Side-chain replacements in a minibinder against Legionella YigI

The binder covers a largely helical surface of the medium/long-chain acyl-CoA thioesterase YigI from Legionella. A helical stretch near the target's N terminus presents methionine, leucine and phenylalanine side chains among polar and charged ones, and the end of another helix and the loop after it lie alongside. All structures and binding effects described here are computed, not measured, and may be mistaken.

Target sequence: MTVHEQVMKNMREMAALFSSSNISLEMPPQSNLTLGTTYVDIDFGKMLTARFKFDTRFINPIGTFHGGFLSAVFDDTYGPLSYMAASRPVVTIELSTTFIRPFTAKDEYIDVRAELVSKSKSLLVMRAEAKTKDGKLIATSTTHSIILSDEQLSATNNNLR

Starting binder sequence: SLEDYFQIYLDGEEVSVEEFRKRHPDSNLEAIAGYFSNMKEDSADVEIEEDGKRYVLRLKKVQ

Predicted structure:
Amino acid sequence: MTVHEQVMKNMREMAALFSSSNISLEMPPQSNLTLGTTYVDIDFGKMLTARFKFDTRFINPIGTFHGGFLSAVFDDTYGPLSYMAASRPVVTIELSTTFIRPFTAKDEYIDVRAELVSKSKSLLVMRAEAKTKDGKLIATSTTHSIILSDEQLSATNNNLR
Amino acid sequence: SLEDYFQIYLDGEEVSVEEFRKRHPDSNLEAIAGYFSNMKEDSADVEIEEDGKRYVLRLKKVQ
Repeated sequence: MTVHEQVMKNMREMAALFSSSNISLEMPPQSNLTLGTTYVDIDFGKMLTARFKFDTRFINPIGTFHGGFLSAVFDDTYGPLSYMAASRPVVTIELSTTFIRPFTAKDEYIDVRAELVSKSKSLLVMRAEAKTKDGKLIATSTTHSIILSDEQLSATNNNLR
Repeated sequence: SLEDYFQIYLDGEEVSVEEFRKRHPDSNLEAIAGYFSNMKEDSADVEIEEDGKRYVLRLKKVQ
């Protein structure tokens, strides 16, 4: 079983478990399908690497990968890592991205390596780097997420209905 | 061990942690138990899949 299949199986099992508490979590999320997210390396709860192919649907007028979509690939990598690290769903409250070098078609794909920096009762801090197969640094990112209580998770899920 | 904290059932039949791992090596039972232990419920059902077949895993907290 590939790393991607392992991650997705774990996320589906988590979603099924929380559905018994009337909490609906779509797995895979539509962002995974849109971005073409493929998980390629894992250290459960500590590190997750996702791969993203260069995709012409997401280019800016110059022909490089749009910065907003680069931020989205970081968030898609942070998601499963945060759920694994917290052992429950979380909500992102801050996502920062620094663009270092352009991601272009010749690069073919980037690997985004995210890692847990800090976990408290209610807060996760994670960081990540996006690199090409050649080791070219494309972007760096940091993020803060809150770990929802049962009441907060139920309230958030109900507001989306 | 996980059996000190949880009873586990597969399609209604109680199974040991060892038997579950043998039958479902691709399901991370520690991760599932971790998710469940952070919930307020004393029992939960999880649909799991192996080779295209579906099973119901039940976890129940030991009193």

Each variant of this 63-residue minibinder is made from, and compared with, the best design so far, called the parent. Replacements always refer to the binder.

Glu49Ile is predicted to render the binder more potent at binding the target. Position 49, on the binder's second strand, hydrogen-bonds to target Lys9 through its backbone with either side chain. Next door, binder Glu50 gains a salt bridge to Lys9, while binder Ile48 loses contact with target Glu13. Removing one of two adjacent carboxylates may let the other pair with the lysine. The variant becomes the parent.

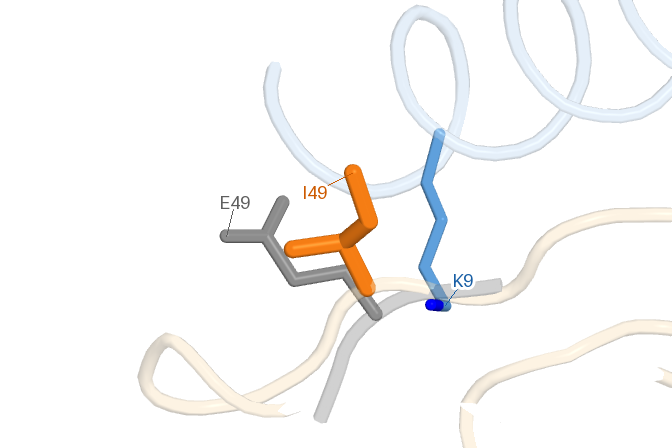
Glu49Ile beside target Lys9, with the old side chain in gray, the new one in orange and target residues in blue. Only one of the repeated predictions is pictured each time, with dashes for its possible hydrogen bonds; only those that persist from model to model count as bonds in the text.

The expected effect of Gly34Leu + Met39Phe + Ala44Gln on affinity is strongly detrimental, and no reliable complex emerges. In the parent, binder Met39 lies against target Leu17 and Phe18, while binder Gly34 and Ala44 only graze the target. All three replacements add bulk near the interface, so crowding is plausible, but none can be singled out.

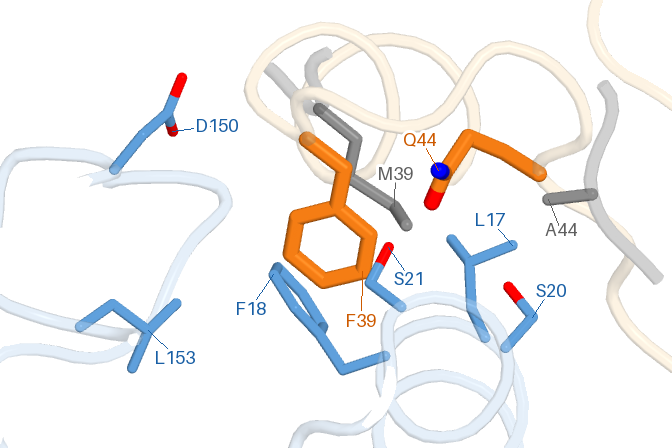
Met39Phe and Ala44Gln, overlaid on the parent's pose, near target Leu17, Phe18, Ser20 and Ser21.

Following Val46Leu, the binder is expected to bind about as tightly as the parent. Either aliphatic side chain at this second-strand position rests on target Glu13 and Leu17. The extra carbon reaches no new partner, and binder Phe36 loses its contact with Leu17. The parent is kept.

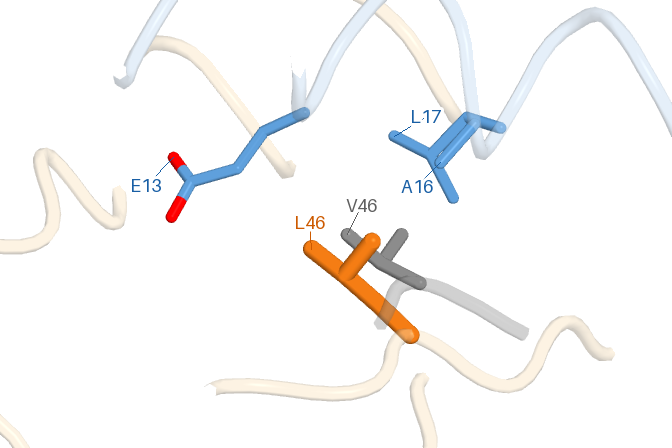
Val46Leu with target Glu13, Ala16 and Leu17.

Ser27Ala + Asn28Met + Lys40Arg is a large predicted loss for binding, and the binder can no longer be placed with confidence. All three are loop positions. In the parent, Ser27 hydrogen-bonds to target Glu13, Asn28 brushes target Asn10 and Phe44, and Lys40 touches target Asp150. Alanine lacks the hydroxyl for that bond, which may contribute, although the variant does not separate the three changes.

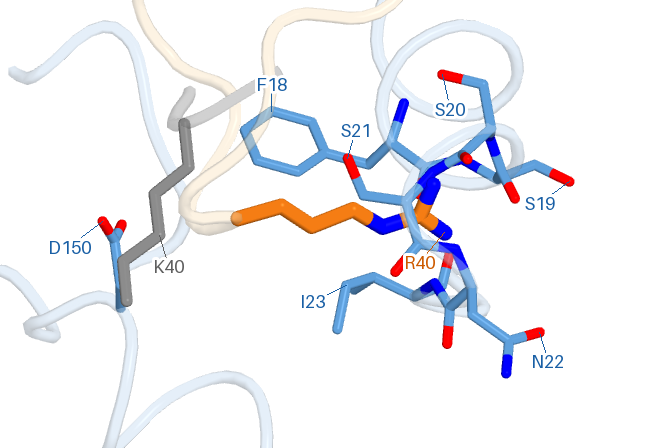
Lys40Arg, overlaid on the parent's pose, near target Asp150 and the segment from Phe18 to Ile23.

Ala31Phe + Asp45Thr + Val46Leu renders the modelled binder more potent. On the binder's second helix, Ala31 scarcely reaches target Asn10, whereas Phe31 settles among target Asn10, Met11, Met14, Phe44, Tyr83 and Met84. Such a pocket, rich in methionines and aromatics, suits a phenyl ring. One turn along, binder Tyr35 leaves Asn10, meets target Phe18 and Tyr83, and hydrogen-bonds to the Tyr83 backbone. Binder Thr45 stays peripheral, and Leu46 adds target Ala16. Since Val46Leu alone is about neutral, pocket filling is the likeliest explanation, though it is not isolated here. All three replacements are carried forward.

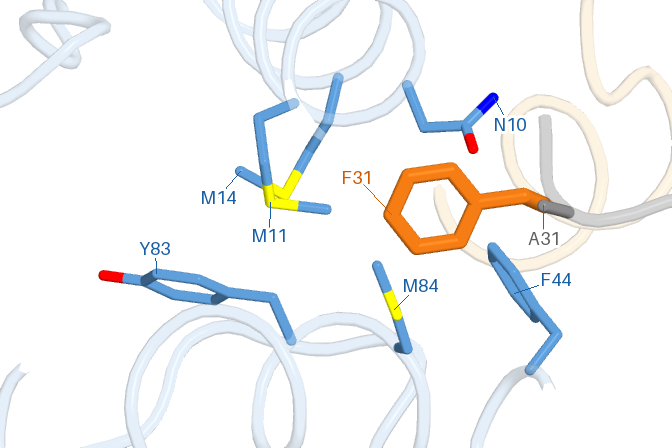
Ala31Phe among target Asn10, Met11, Met14, Phe44, Tyr83 and Met84.

The computed effect of Phe31Asn on affinity is severely detrimental, with no dependable bound arrangement. A small polar amide replaces the ring that lies against target Met11, Met14, Phe44 and their neighbors. It would fill less of the pocket and be costly to remove from water. This single replacement supports a central role for Phe31, which is retained.

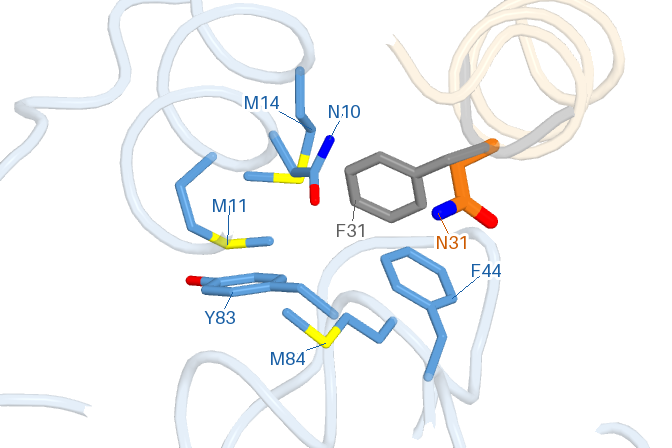
Phe31Asn, overlaid on the parent's pose, with target Met11, Met14, Phe44, Tyr83 and Met84.

Following Phe31Trp + Gly34Ser + Ile48Asn, the binder is predicted to bind far less tightly, and its position on the target becomes uncertain. Tryptophan may be too large for the pocket that holds Phe31. However, Ser34 also adds a side chain near target Ser87, and Asn48 removes the aliphatic group that rests on target Glu13, so the cause is unresolved.

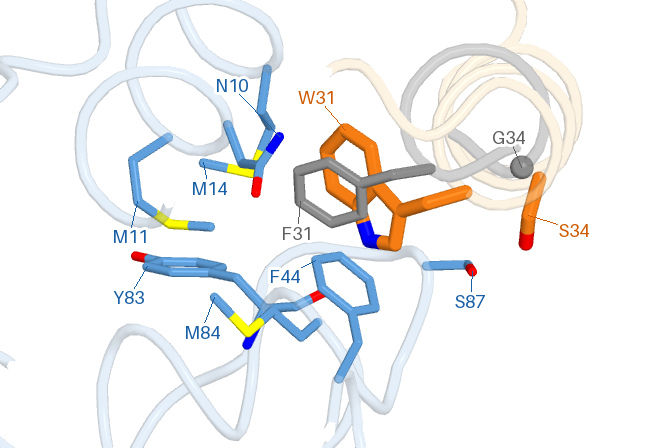
Phe31Trp and Gly34Ser, overlaid on the parent's pose, near target Met14, Phe44, Tyr83, Met84 and Ser87.

Glu41Met is a predicted loss for binding. In the binder loop after the second helix, Glu41 hydrogen-bonds to target Ser21. Methionine still touches the serine but makes no such bond, suggesting that this hydroxyl prefers a polar partner. The contact of binder Tyr35 with target Pro89 and the backbone bond of binder Ile49 to target Lys9 also disappear. The parent stands.

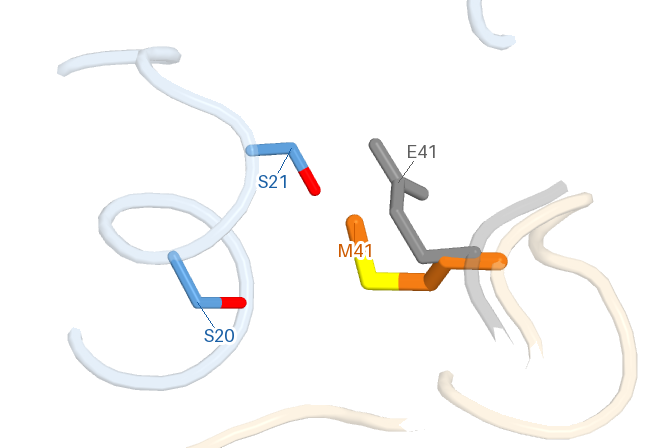
Glu41Met beside target Ser20 and Ser21.

Thr45Lys is predicted to leave the binder neither more nor less potent. This second-strand position only skims target Ala16 and Ser20 with either residue, so the added charge probably faces solvent. Binder Asn38 loses its backbone bond to target Arg88, and binder Ile48 its contact with target Glu13, without evident cost. Thr45 is kept.

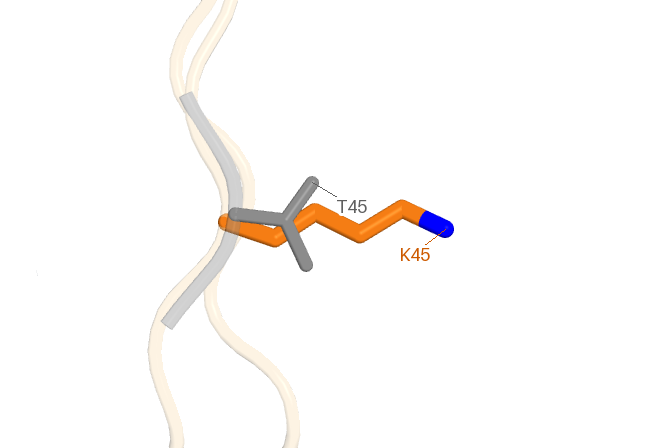
Thr45Lys, with no target residue close enough to be drawn.

The expected effect of Tyr35His on affinity is beneficial. On the binder's second helix, Tyr35 lies against target Met14, Phe18, Tyr83, Ser87, Arg88 and Pro89, and hydrogen-bonds to the backbones of Tyr83 and Arg88. Histidine gives up Pro89 but keeps the rest and adds a bond to the Ser87 backbone. Its compact ring, with two nitrogens, appears to fit the main-chain groups exposed where the target helix turns into a loop. Elsewhere, binder Asn28 gains a backbone bond to target Glu13, and binder Ile49 loses its bond to target Lys9. The variant becomes the parent.

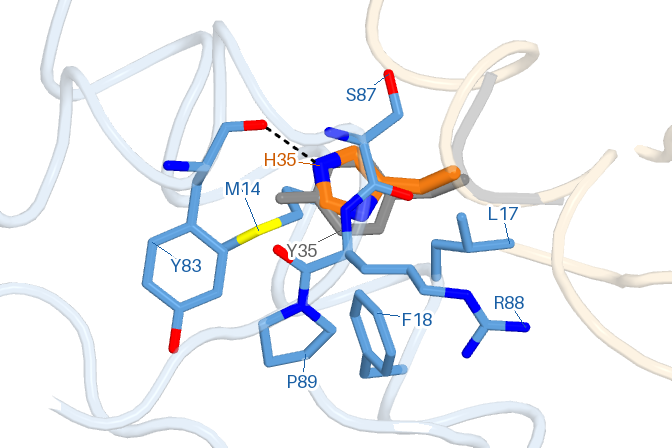
Tyr35His with target Met14, Phe18, Tyr83, Ser87, Arg88 and Pro89.

Following Ala44Val, the binder is expected to bind much less tightly, and no trustworthy complex is obtained. Ala44, on the binder's second strand, makes only glancing contact with target Leu17 and Ser20, which does not explain so large an effect. There may be little room beyond a methyl group, an inference consistent with the earlier variant containing Gln44.

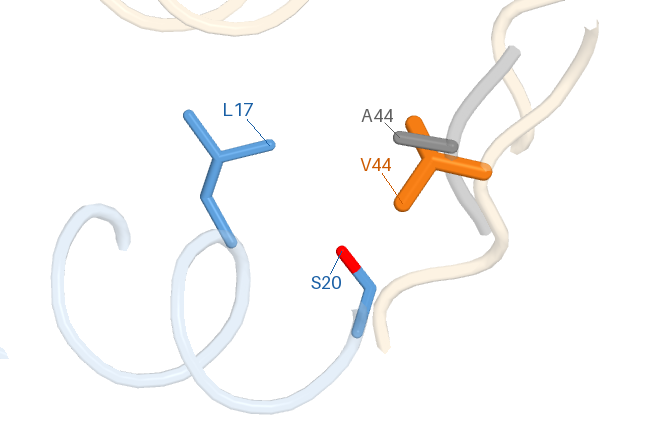
Ala44Val, overlaid on the parent's pose, beside target Leu17 and Ser20.

Glu41Leu is a large computed loss for binding. The hydrogen bond to target Ser21 disappears, the leucine rests on target Ser20 instead, and binder Ile48 loses target Glu13. As with methionine, a nonpolar side chain seems a poor substitute for a hydrogen-bonding partner in this loop. The parent is unchanged.

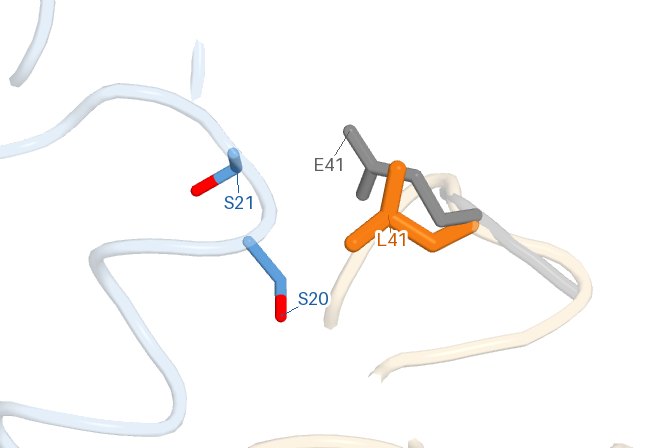
Glu41Leu beside target Ser20 and Ser21.

Phe31Ile + His35Asn + Thr45Lys is predicted to render the binder far less potent, leaving no well-defined binding mode. The variant removes both the ring in the target's methionine-rich pocket and the ring bonded to the backbone of target Tyr83, Ser87 and Arg88. Thr45Lys alone is about neutral in an earlier parent, so the two helix replacements are the likelier causes, in unknown proportion.

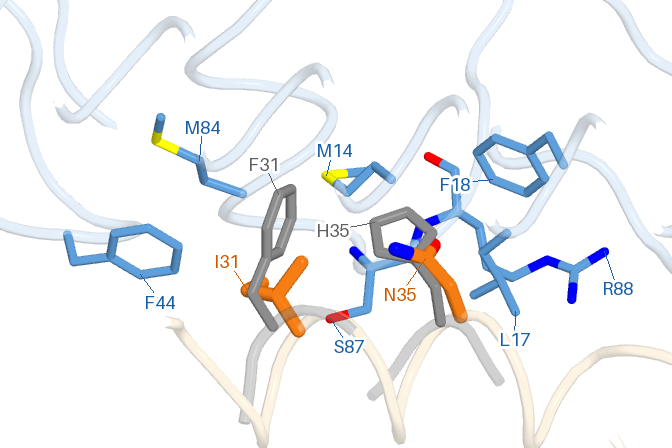
His35Asn and Phe31Ile with target Met14, Phe18, Phe44, Met84, Ser87 and Arg88.

The modelled effect of Gln7Lys + Leu10Lys + Glu41His on affinity is beneficial. His41 keeps the hydrogen bond that glutamate makes to target Ser21 and also lies against that residue. Binder Thr45 gains a backbone bond to target Ser20, and binder Ile32 shifts from target Glu13 to Leu17. Binder Asn28 loses its bond to Glu13, and binder His35 its contact with target Phe18. Binder positions 7 and 10, on the first strand and the following loop, have no consistent target contact before or after. The contacts point toward His41, but an effect of the added lysines cannot be excluded. All three replacements are carried forward.

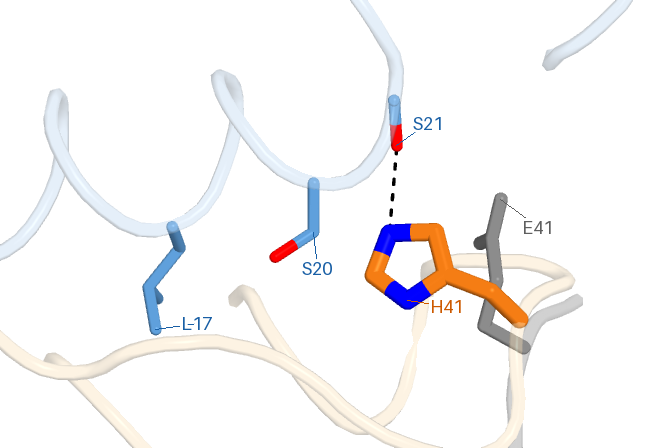
Glu41His with target Leu17, Ser20 and Ser21.

Following Lys40Thr, the binder is predicted to bind far less tightly. Both side chains touch target Asp150, so the local contact alone does not account for the result. A long, positive side chain may complement the aspartate better, although no salt bridge is seen. The wider interface also shifts: binder Thr45 loses its bond to target Ser20, binder Ile48 leaves target Glu13, and binder Asn28, Ile32 and His35 return to their previous contacts. Lys40 is retained.

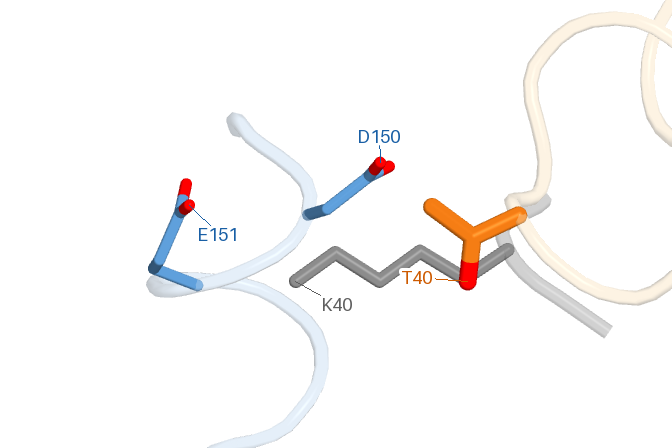
Lys40Thr beside target Asp150 and Glu151.

His35Asp is a large predicted loss for binding, with no credible placement of the binder. In the parent, histidine fits against target Met14, Tyr83, Ser87 and Arg88 and bonds to the Tyr83 and Ser87 backbones. Aspartate is shorter and cannot donate a hydrogen bond to a carbonyl, and partly burying its charge is probably costly despite the nearby arginine.

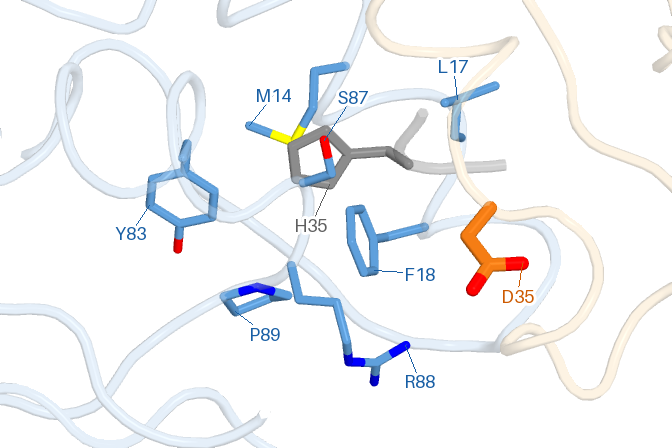
His35Asp, overlaid on the parent's pose, with target Met14, Tyr83, Ser87 and Arg88.

His35Asn renders the modelled binder much less potent. Asparagine touches target Met14, Phe18 and Ser87 but loses Tyr83, Arg88 and the backbone hydrogen bonds. Among other shifts, binder Thr45 loses its bond to target Ser20, and binder Glu50 approaches the like charge of target Glu13. Because a neutral amide also fares poorly, the site seems to need the reach and shape of a ring as well as polarity. His35 stays.

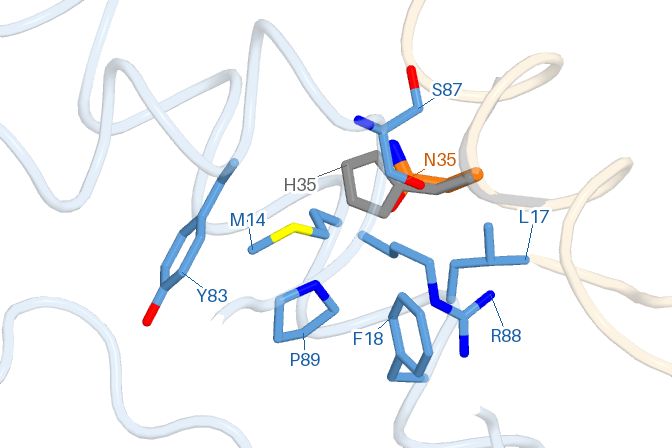
His35Asn with target Met14, Phe18, Tyr83, Ser87 and Arg88.

The expected effect of Phe31Thr on affinity is strongly detrimental. Threonine keeps target Met14 and Met84 but no longer reaches Asn10, Met11, Phe44 or Tyr83. Binder His35 also loses its packing against Tyr83, and binder Ile32 leaves target Leu17. The binder loop from Asp26 to Asn28 trades a bond to target Gln6 for bonds to Lys9 and Asn10, which apparently cannot compensate for an underfilled pocket. The parent is kept.

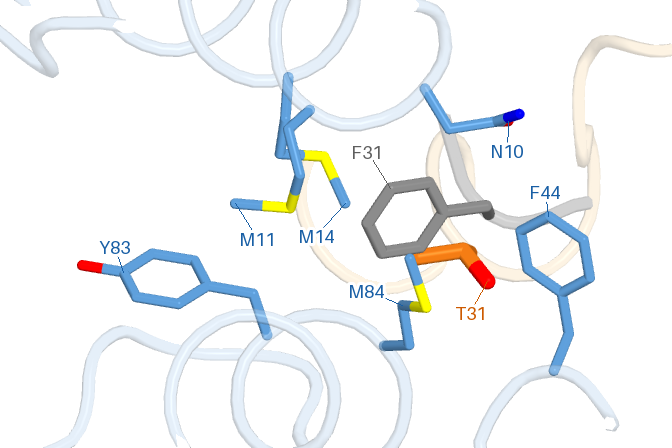
Phe31Thr among target Asn10, Met11, Met14, Phe44, Tyr83 and Met84.

The best design overall carries Gln7Lys + Leu10Lys + Ala31Phe + Tyr35His + Glu41His + Asp45Thr + Val46Leu + Glu49Ile. It is predicted to bind far better than the starting design, and its interface is modelled with confidence.

Final binder sequence: SLEDYFKIYKDGEEVSVEEFRKRHPDSNLEFIAGHFSNMKHDSATLEIIEDGKRYVLRLKKVQ

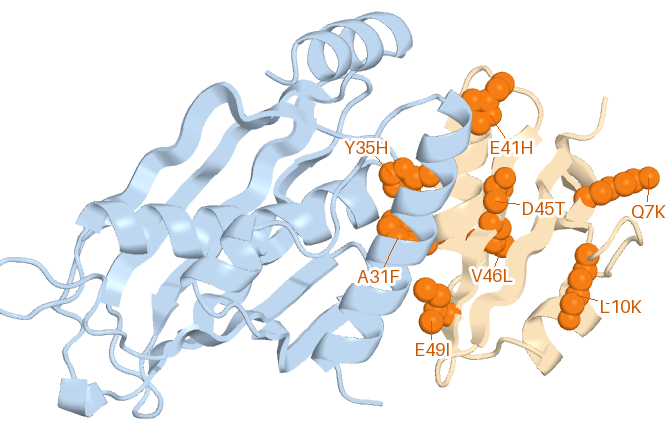
The whole final complex, with the target in pale blue, the binder in pale orange and the side chains that differ from the start as orange spheres.

The predictions favor a binder anchored by two rings on its second helix. At position 31 they favor phenylalanine, filling the pocket formed by target Met11, Met14, Phe44, Tyr83 and Met84. At position 35 they favor a ring that hydrogen-bonds to the target backbone around Tyr83 and Ser87, with histidine ahead of tyrosine. In the following loop, they prefer lysine at 40, beside target Asp150, and a hydrogen-bonding residue such as histidine or glutamate at 41, facing target Ser21. The best design also keeps binder Met39 on target Leu17 and Phe18, binder Ser27 bonded to target Glu13, and binder Glu50 paired with target Lys9, although none of these is tested alone.

On the binder's second strand, the predictions prefer isoleucine to glutamate at 49, and tolerate threonine or lysine at 45 and valine or leucine at 46. They disfavor small polar residues at 31, short side chains such as aspartate or asparagine at 35, threonine at 40, nonpolar residues at 41, and added bulk in place of binder Ala44.